Designing a minibinder against 3-dehydroquinate dehydratase

Target sequence: MKVLMLHGINHDLFGKRAPIRHGGITLRQIDARLLKLARELEVDITSYQTNHEGAMCARIQQAARDHVDAVLINPGAWTHSSYDIRDALADLRVPVVELHMSNIHGRETLHQPSVLADVSMGQICGFGVDSYLLGLRAVVNAAHAMTSRMFRATSAG

Starting binder: MEITPLSKPKVKKKGDVVFISQEYEIETEDGSKKKGRITVRIPKSELEASGGSLQLLLKNLIKNFSFKPSSKETYEEILEIVRKS

Predicted starting complex, target first:
Amino acid sequence: MKVLMLHGINHDLFGKRAPIRHGGITLRQIDARLLKLARELEVDITSYQTNHEGAMCARIQQAARDHVDAVLINPGAWTHSSYDIRDALADLRVPVVELHMSNIHGRETLHQPSVLADVSMGQICGFGVDSYLLGLRAVVNAAHAMTSRMFRATSAG
Amino acid sequence: MEITPLSKPKVKKKGDVVFISQEYEIETEDGSKKKGRITVRIPKSELEASGGSLQLLLKNLIKNFSFKPSSKETYEEILEIVRKS
Repeated sequence: MKVLMLHGINHDLFGKRAPIRHGGITLRQIDARLLKLARELEVDITSYQTNHEGAMCARIQQAARDHVDAVLINPGAWTHSSYDIRDALADLRVPVVELHMSNIHGRETLHQPSVLADVSMGQICGFGVDSYLLGLRAVVNAAHAMTSRMFRATSAG
Repeated sequence: MEITPLSKPKVKKKGDVVFISQEYEIETEDGSKKKGRITVRIPKSELEASGGSLQLLLKNLIKNFSFKPSSKETYEEILEIVRKS
């Protein structure tokens, strides 16, 4: 099973800009935590970060050629703006979980829905790095459930 | 990790899908506590037919973490809201 973790705009700056959030965790540390959990779950994980929307769309399109089975995405500021990323994710037809370290439904963002809401199986926000770890478990289990349903359907036929 | 619901779920309908959103507190192995929100998107037919994506998501979290599950009553409340619309 192949999982793709997509890190959005300016996420290379985690732990490097004020105010310090989530214990100052860096993108490298987030990826290290994901890799450790992926090994425990016996799945392969690849991470990708870009600050360029076109590059993100291209990477998502390449995921189909790479036979990626599940996607995690923290879109950052693209959460409210990138319909191109939404459409690229929809075309994959694999489980997608949207992630945020902070609670994006706080006072300042309470009424701004994610443009990715219609193409993901769910959204996990507010748990810091644990949003990523919970998301990984969720997409792995969802991808396994899809495989099991496919086997049962072919066996019944 | 322990996961505890902090509120009743909020349910929003959009066409043939339902969004179910709930706040949780987690306690990690180092004793730290964090609050956040999990939102699940499921087709209405899937929610009614099988216990839905929320049940699958929560079962997967239980399997891999120790936490207090949502009550049976919470799940049945969500289904009743969907049926009444």

Nothing was tested at the bench; all structures and binding effects are model predictions.

1. The binder swaps E46→K, N60→Q and N64→I seemed not to matter for predicted binding. On the binder's second helix, N64 had hydrogen-bonded to target R137, whereas I64 lay against target A138, N141 and A142. That nonpolar contact may have been offset: Q60 lost N60's contact with target N141, and binder K14 lost its salt bridge to target D118. Position 46 made no lasting contact either way. The starting design remained the incumbent, the best so far.

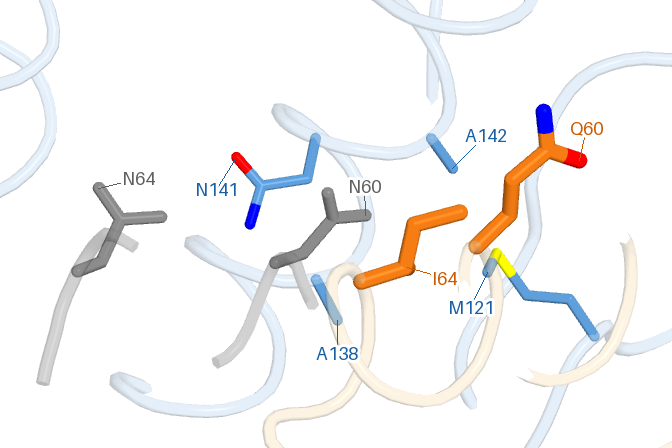
N64→I and N60→Q near target A138, N141 and A142, with the old binder laid onto the new pose; old side chains are gray, new ones orange and target residues blue. Dashes in these pictures mark polar contacts in a single prediction; the text follows the consensus of the predictions, so the two can differ.

2. With R41→H, N64→I and S70→D, affinity was expected to increase. Position 41 lies on the binder's fourth strand, which pairs with the target backbone. H41 kept the backbone bond to target M121 and traded arginine's contacts with target D118 for hydrogen bonds to A117 and S120, its compact ring apparently suiting that loop. I64 covered target M121, A138, N141 and A142, while position 70 stayed clear. Credit could not be divided, and all three swaps entered the new incumbent.

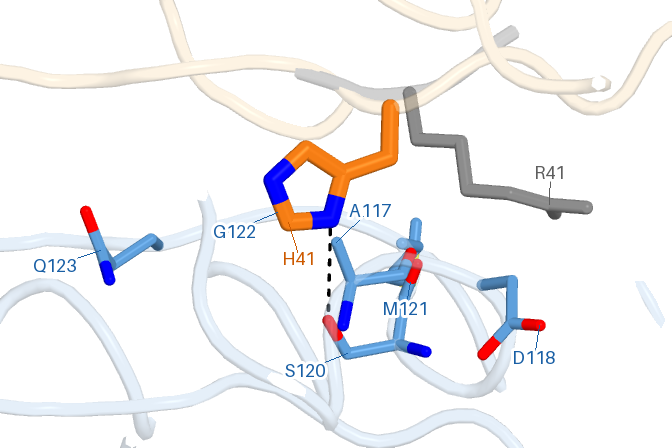
R41→H beside target A117, D118, S120 and M121.

3. For M1→T, T28→S and R37→L, the predicted outcome was essentially unchanged affinity. T1 gave up methionine's contacts with target D130 and L134, but S28 gained a hydrogen bond to D130, perhaps in compensation. On the pairing strand, L37 rested against target H105 and bonded to the backbone of target C125, just as arginine had, suggesting that the charge was dispensable. The incumbent stood.

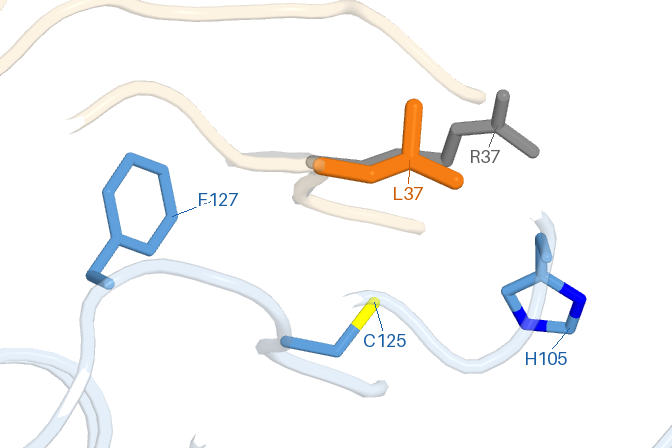
R37→L beside target H105 and C125.

4. Y24→I, G36→D, I38→E and F65→W were together computed to be highly unfavorable for binding. The model could not place this candidate reliably, so only the old contacts offered clues. Binder I38 had lain on target I124 and F127, a greasy surface ill suited to a charge, and Y24 had also touched F127. F65 had nestled among target V97, M121, G122, I124 and A138, where tryptophan may have been too large. No swap was kept.

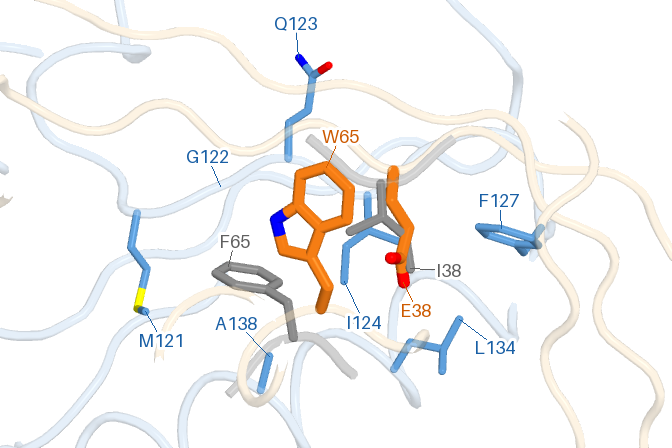
F65→W and I38→E near target M121, I124, F127 and A138, with the candidate laid onto the incumbent's pose.

5. V17→M, K35→I, R37→N and F65→L seemed to hurt predicted binding. L65 held none of phenylalanine's contacts, suggesting that hydrophobicity without the ring's reach was insufficient. N37 preserved the backbone bond to target C125 but no longer leaned on target H105. M17 still met target D118, and position 35 remained marginal. The incumbent was retained.

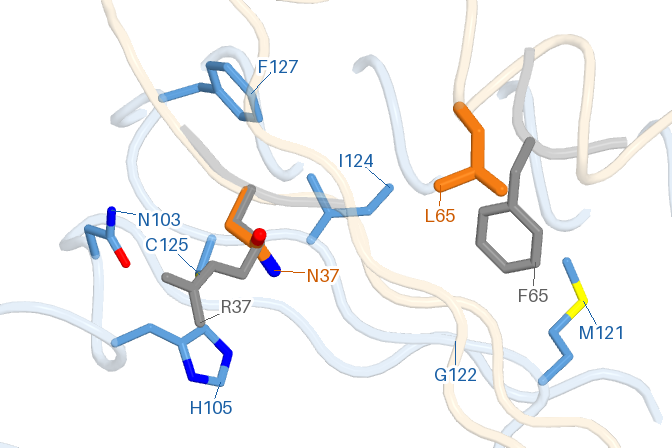
R37→N and F65→L with target H105, M121, I124 and C125.

6. With K34→D, I64→V and F65→I, affinity was expected to fall sharply. D34 lost lysine's contact with target F127 and its salt bridge to target D130, which an aspartate would tend to repel. The binder also shifted: V64 sat against target L134, R137 and A138, and I65 reached only L134. The smaller pair probably could not anchor the helix in its former place. The candidate was dropped.

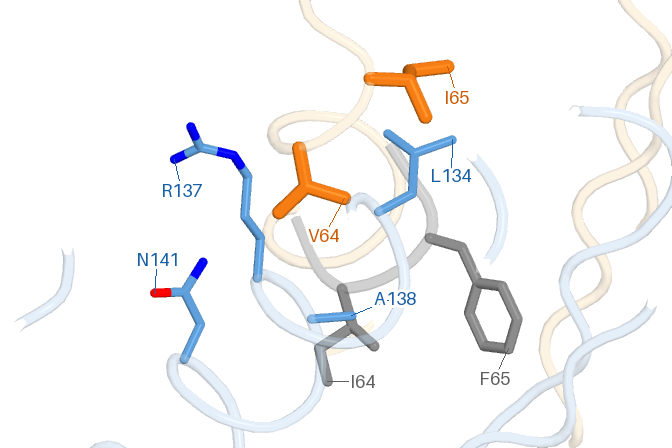
I64→V and F65→I near target L134, R137 and A138, with the old binder laid onto the new pose.

7. For Y24→F, G36→L and I38→K, the predicted outcome was a large loss of affinity. No trustworthy pose emerged. Removing Y24's hydroxyl was chemically mild, but K38 introduced a charge where isoleucine had covered target I124 and F127. Binder G36 had skimmed target C125, G126 and F127, possibly leaving no room for leucine. Either could have disrupted strand pairing, and the incumbent stayed.

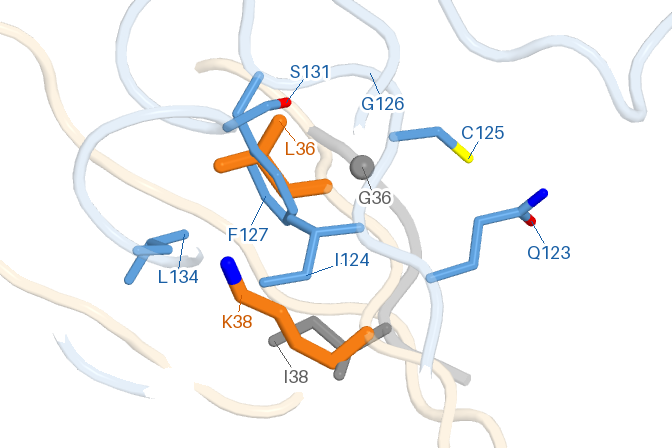
I38→K and G36→L near target I124, G126 and F127, with the candidate laid onto the incumbent's pose.

8. R37→P, H41→N and F65→Y were modelled as unfavorable for binding. P37 kept the backbone bond to target C125. N41 reproduced most of histidine's contacts but lost the bond to the backbone of target S120. Y65 no longer reached target V97 or G122, perhaps because its hydroxyl fitted poorly in that nonpolar site. Binder Y24 also slipped off target F127. These swaps were discarded.

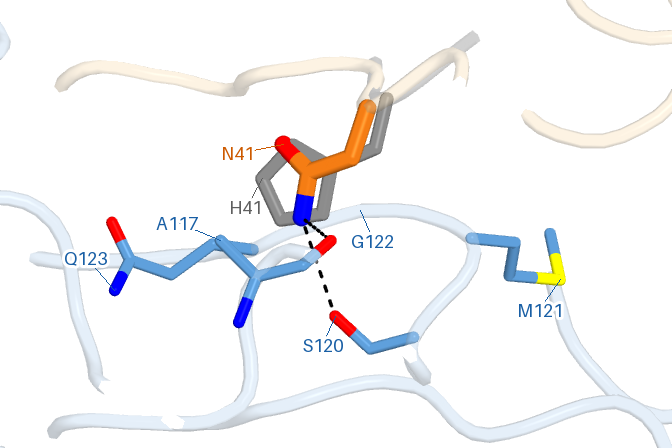
H41→N beside target A117, S120 and M121.

9. G36→P, R37→I and I64→N seemed to hurt predicted binding badly. P36 pressed against target G126 and F127, which glycine had only brushed, and I37 left target H105. The pose moved, and binder I26 and K34 both lost target D130. Polar N64 retained only target M121 from isoleucine's broad footprint. Crowding at the strand and poorer packing at the helix may both have contributed. The incumbent held.

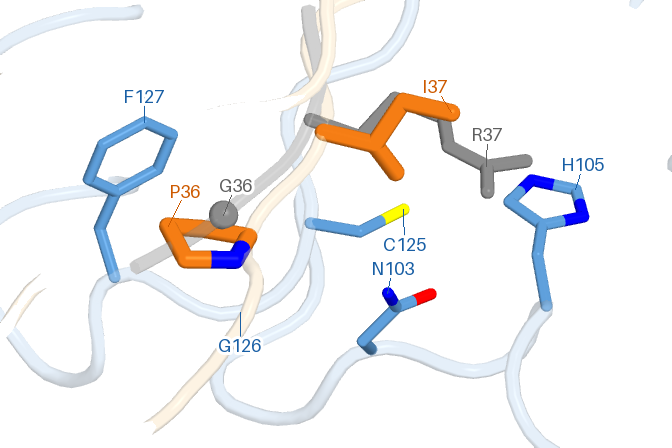
R37→I and G36→P beside target H105, C125, G126 and F127.

10. With K14→V, F19→L, G36→I and R37→Q, affinity was expected to drop steeply. The model found no convincing placement. Binder K14 and F19 had both touched target P113, and shorter side chains might have fallen short of it. Branched I36 might also have crowded target G126, consistent with the poor showing of the earlier candidates lacking this glycine. Nothing was carried forward.

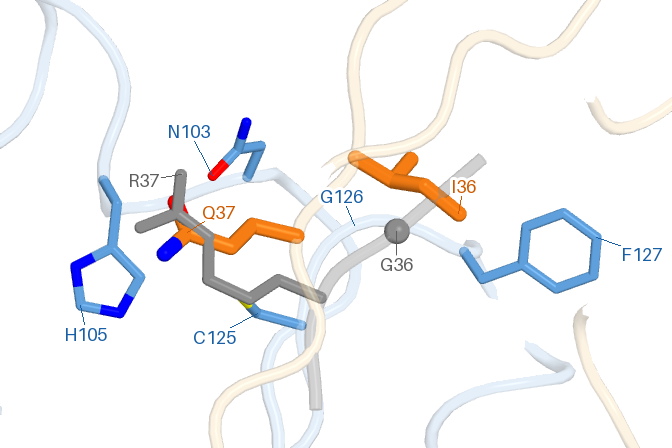
R37→Q and G36→I near target H105, C125, G126 and F127.

11. For K34→R, K35→M and R37→I, the predicted outcome was no appreciable change in affinity. R34 exchanged the salt bridge with target D130 for a hydrogen bond to the backbone of target F127, and M35 remained peripheral. I37 touched target T109 instead of H105 while keeping its backbone bond. Its tolerance here suggested that the other two swaps had driven candidate 9's decline. The incumbent was unchanged.

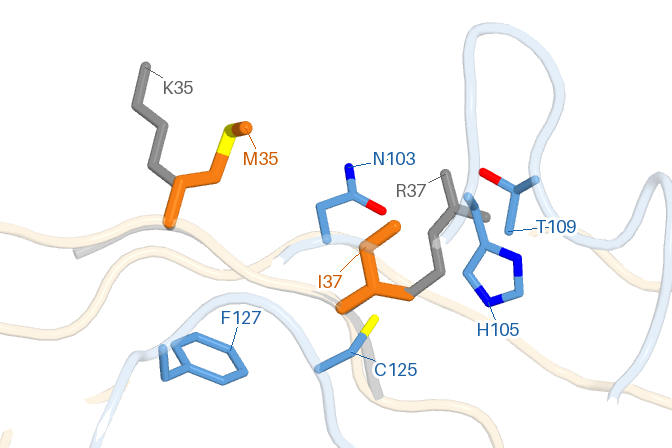
R37→I and K35→M near target H105, T109, C125 and F127.

12. K14→G, V17→A, I26→F and I38→V were computed to be strongly unfavorable for binding. G14 and A17 lost target P113 and D118 respectively, and binder F19 also let go of P113. F26 and V38 kept their predecessors' partners, including target F127. A loosened hold on the P113 to D118 loop was one plausible cause, though glycine might also have destabilized the binder's second strand. The candidate was set aside.

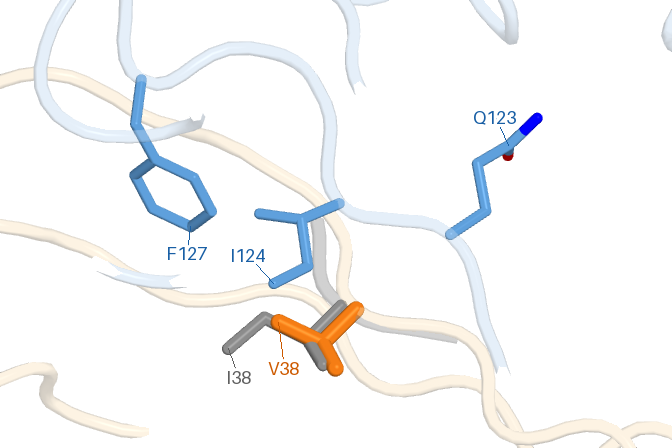
I38→V beside target I124 and F127.

13. V17→I, R37→Q and K63→E seemed to make little difference to predicted binding. I17 still met target D118, and Q37 preserved both the contact with target H105 and the backbone bond to C125. Position 63 only grazed target N141 with either charge. With these contacts intact, there was little to gain or lose, and the incumbent continued.

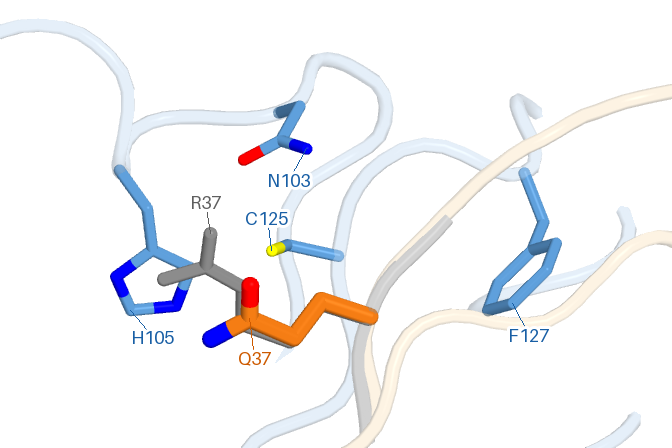
R37→Q beside target H105 and C125.

14. With Y24→M, I26→V, V40→I and F67→L, affinity was expected to rise. The swapped residues' own contacts did not explain this: M24 and V26 still lay on target F127, I40 hardly met the target, and L67 stayed clear. Elsewhere, binder M1, I3 and P43 gained contacts with target L133, L134 and D118 respectively, while K34 lost its salt bridge. Repacking within the binder may have improved its seating. All four swaps passed into the new incumbent.

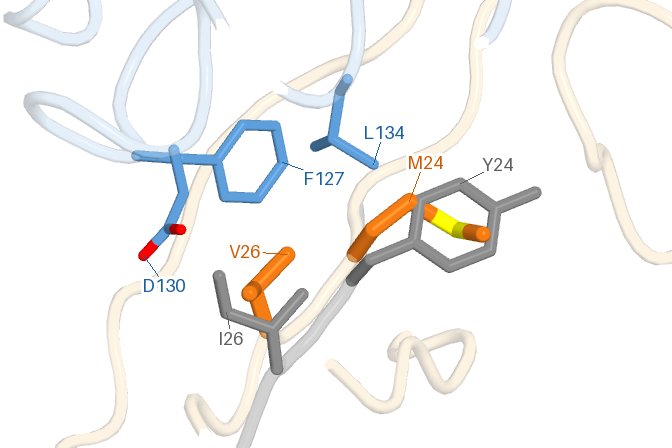
I26→V and Y24→M near target F127, D130 and L134.

15. For M1→K, R37→S, I64→M and F65→V, the predicted outcome was a severe loss of affinity. K1 abandoned target D130, L133 and L134, and S37 lost target H105. M64 kept only target M121, while V65 scarcely reached target A138. Much of the nonpolar packing had gone, which probably accounted for the decline. The incumbent survived.

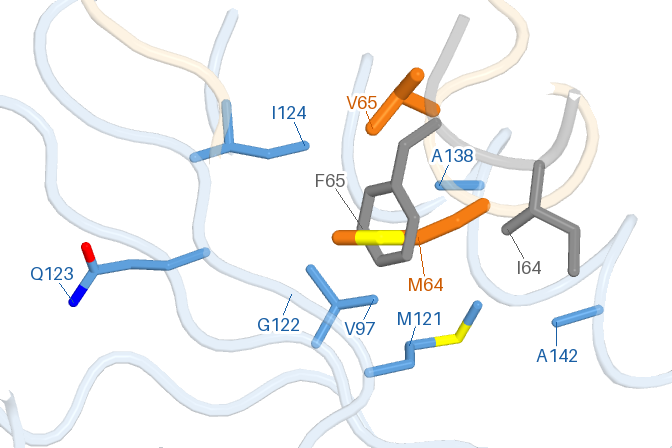
I64→M and F65→V near target V97, M121, I124, A138 and A142.

Candidate 14 was the best overall, with far better predicted binding than the start. It carried Y24→M, I26→V, V40→I, R41→H, N64→I, F67→L and S70→D.

Final binder: MEITPLSKPKVKKKGDVVFISQEMEVETEDGSKKKGRITIHIPKSELEASGGSLQLLLKNLIKIFSLKPDSKETYEEILEIVRKS

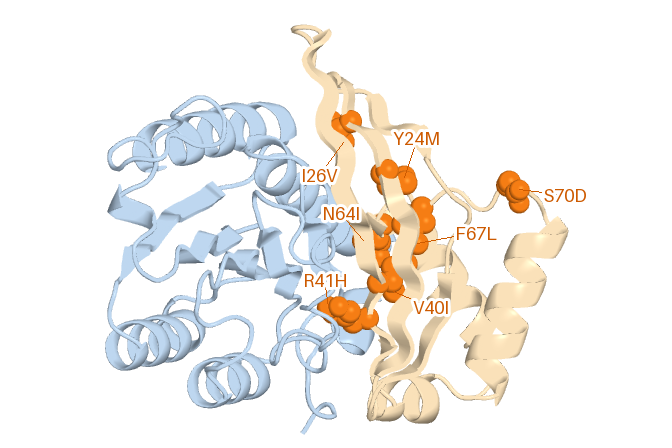
The final complex, with the target pale blue, the binder pale orange and side chains that differ from the start as orange spheres.

Because swaps always came in groups, the preferences of single positions remained inferences. The predictions favored a binder strand paired through positions 37, 39 and 41 with the backbone of target C125, Q123 and M121. Along it, they favored glycine at 36, isoleucine at 38 over target I124 and F127, and histidine at 41 bonding to target A117 and S120. Position 37 was permissive, accepting arginine, leucine, isoleucine or glutamine.

On the binder's helix, the predictions favored F65 in the site around target V97, M121 and I124, with I64 against target A138 to A145. At the flanks, they favored nonpolar residues at binder 24 and 26 over target F127, and side chains at 14, 17 and 19 long enough to reach target P113, A117 and D118. The starting salt bridges appeared dispensable. The changes to avoid, since every candidate carrying one had weaker predicted binding, were any side chain at 36, a charge at 38, any tested replacement of F65, and valine, asparagine or methionine in place of I64.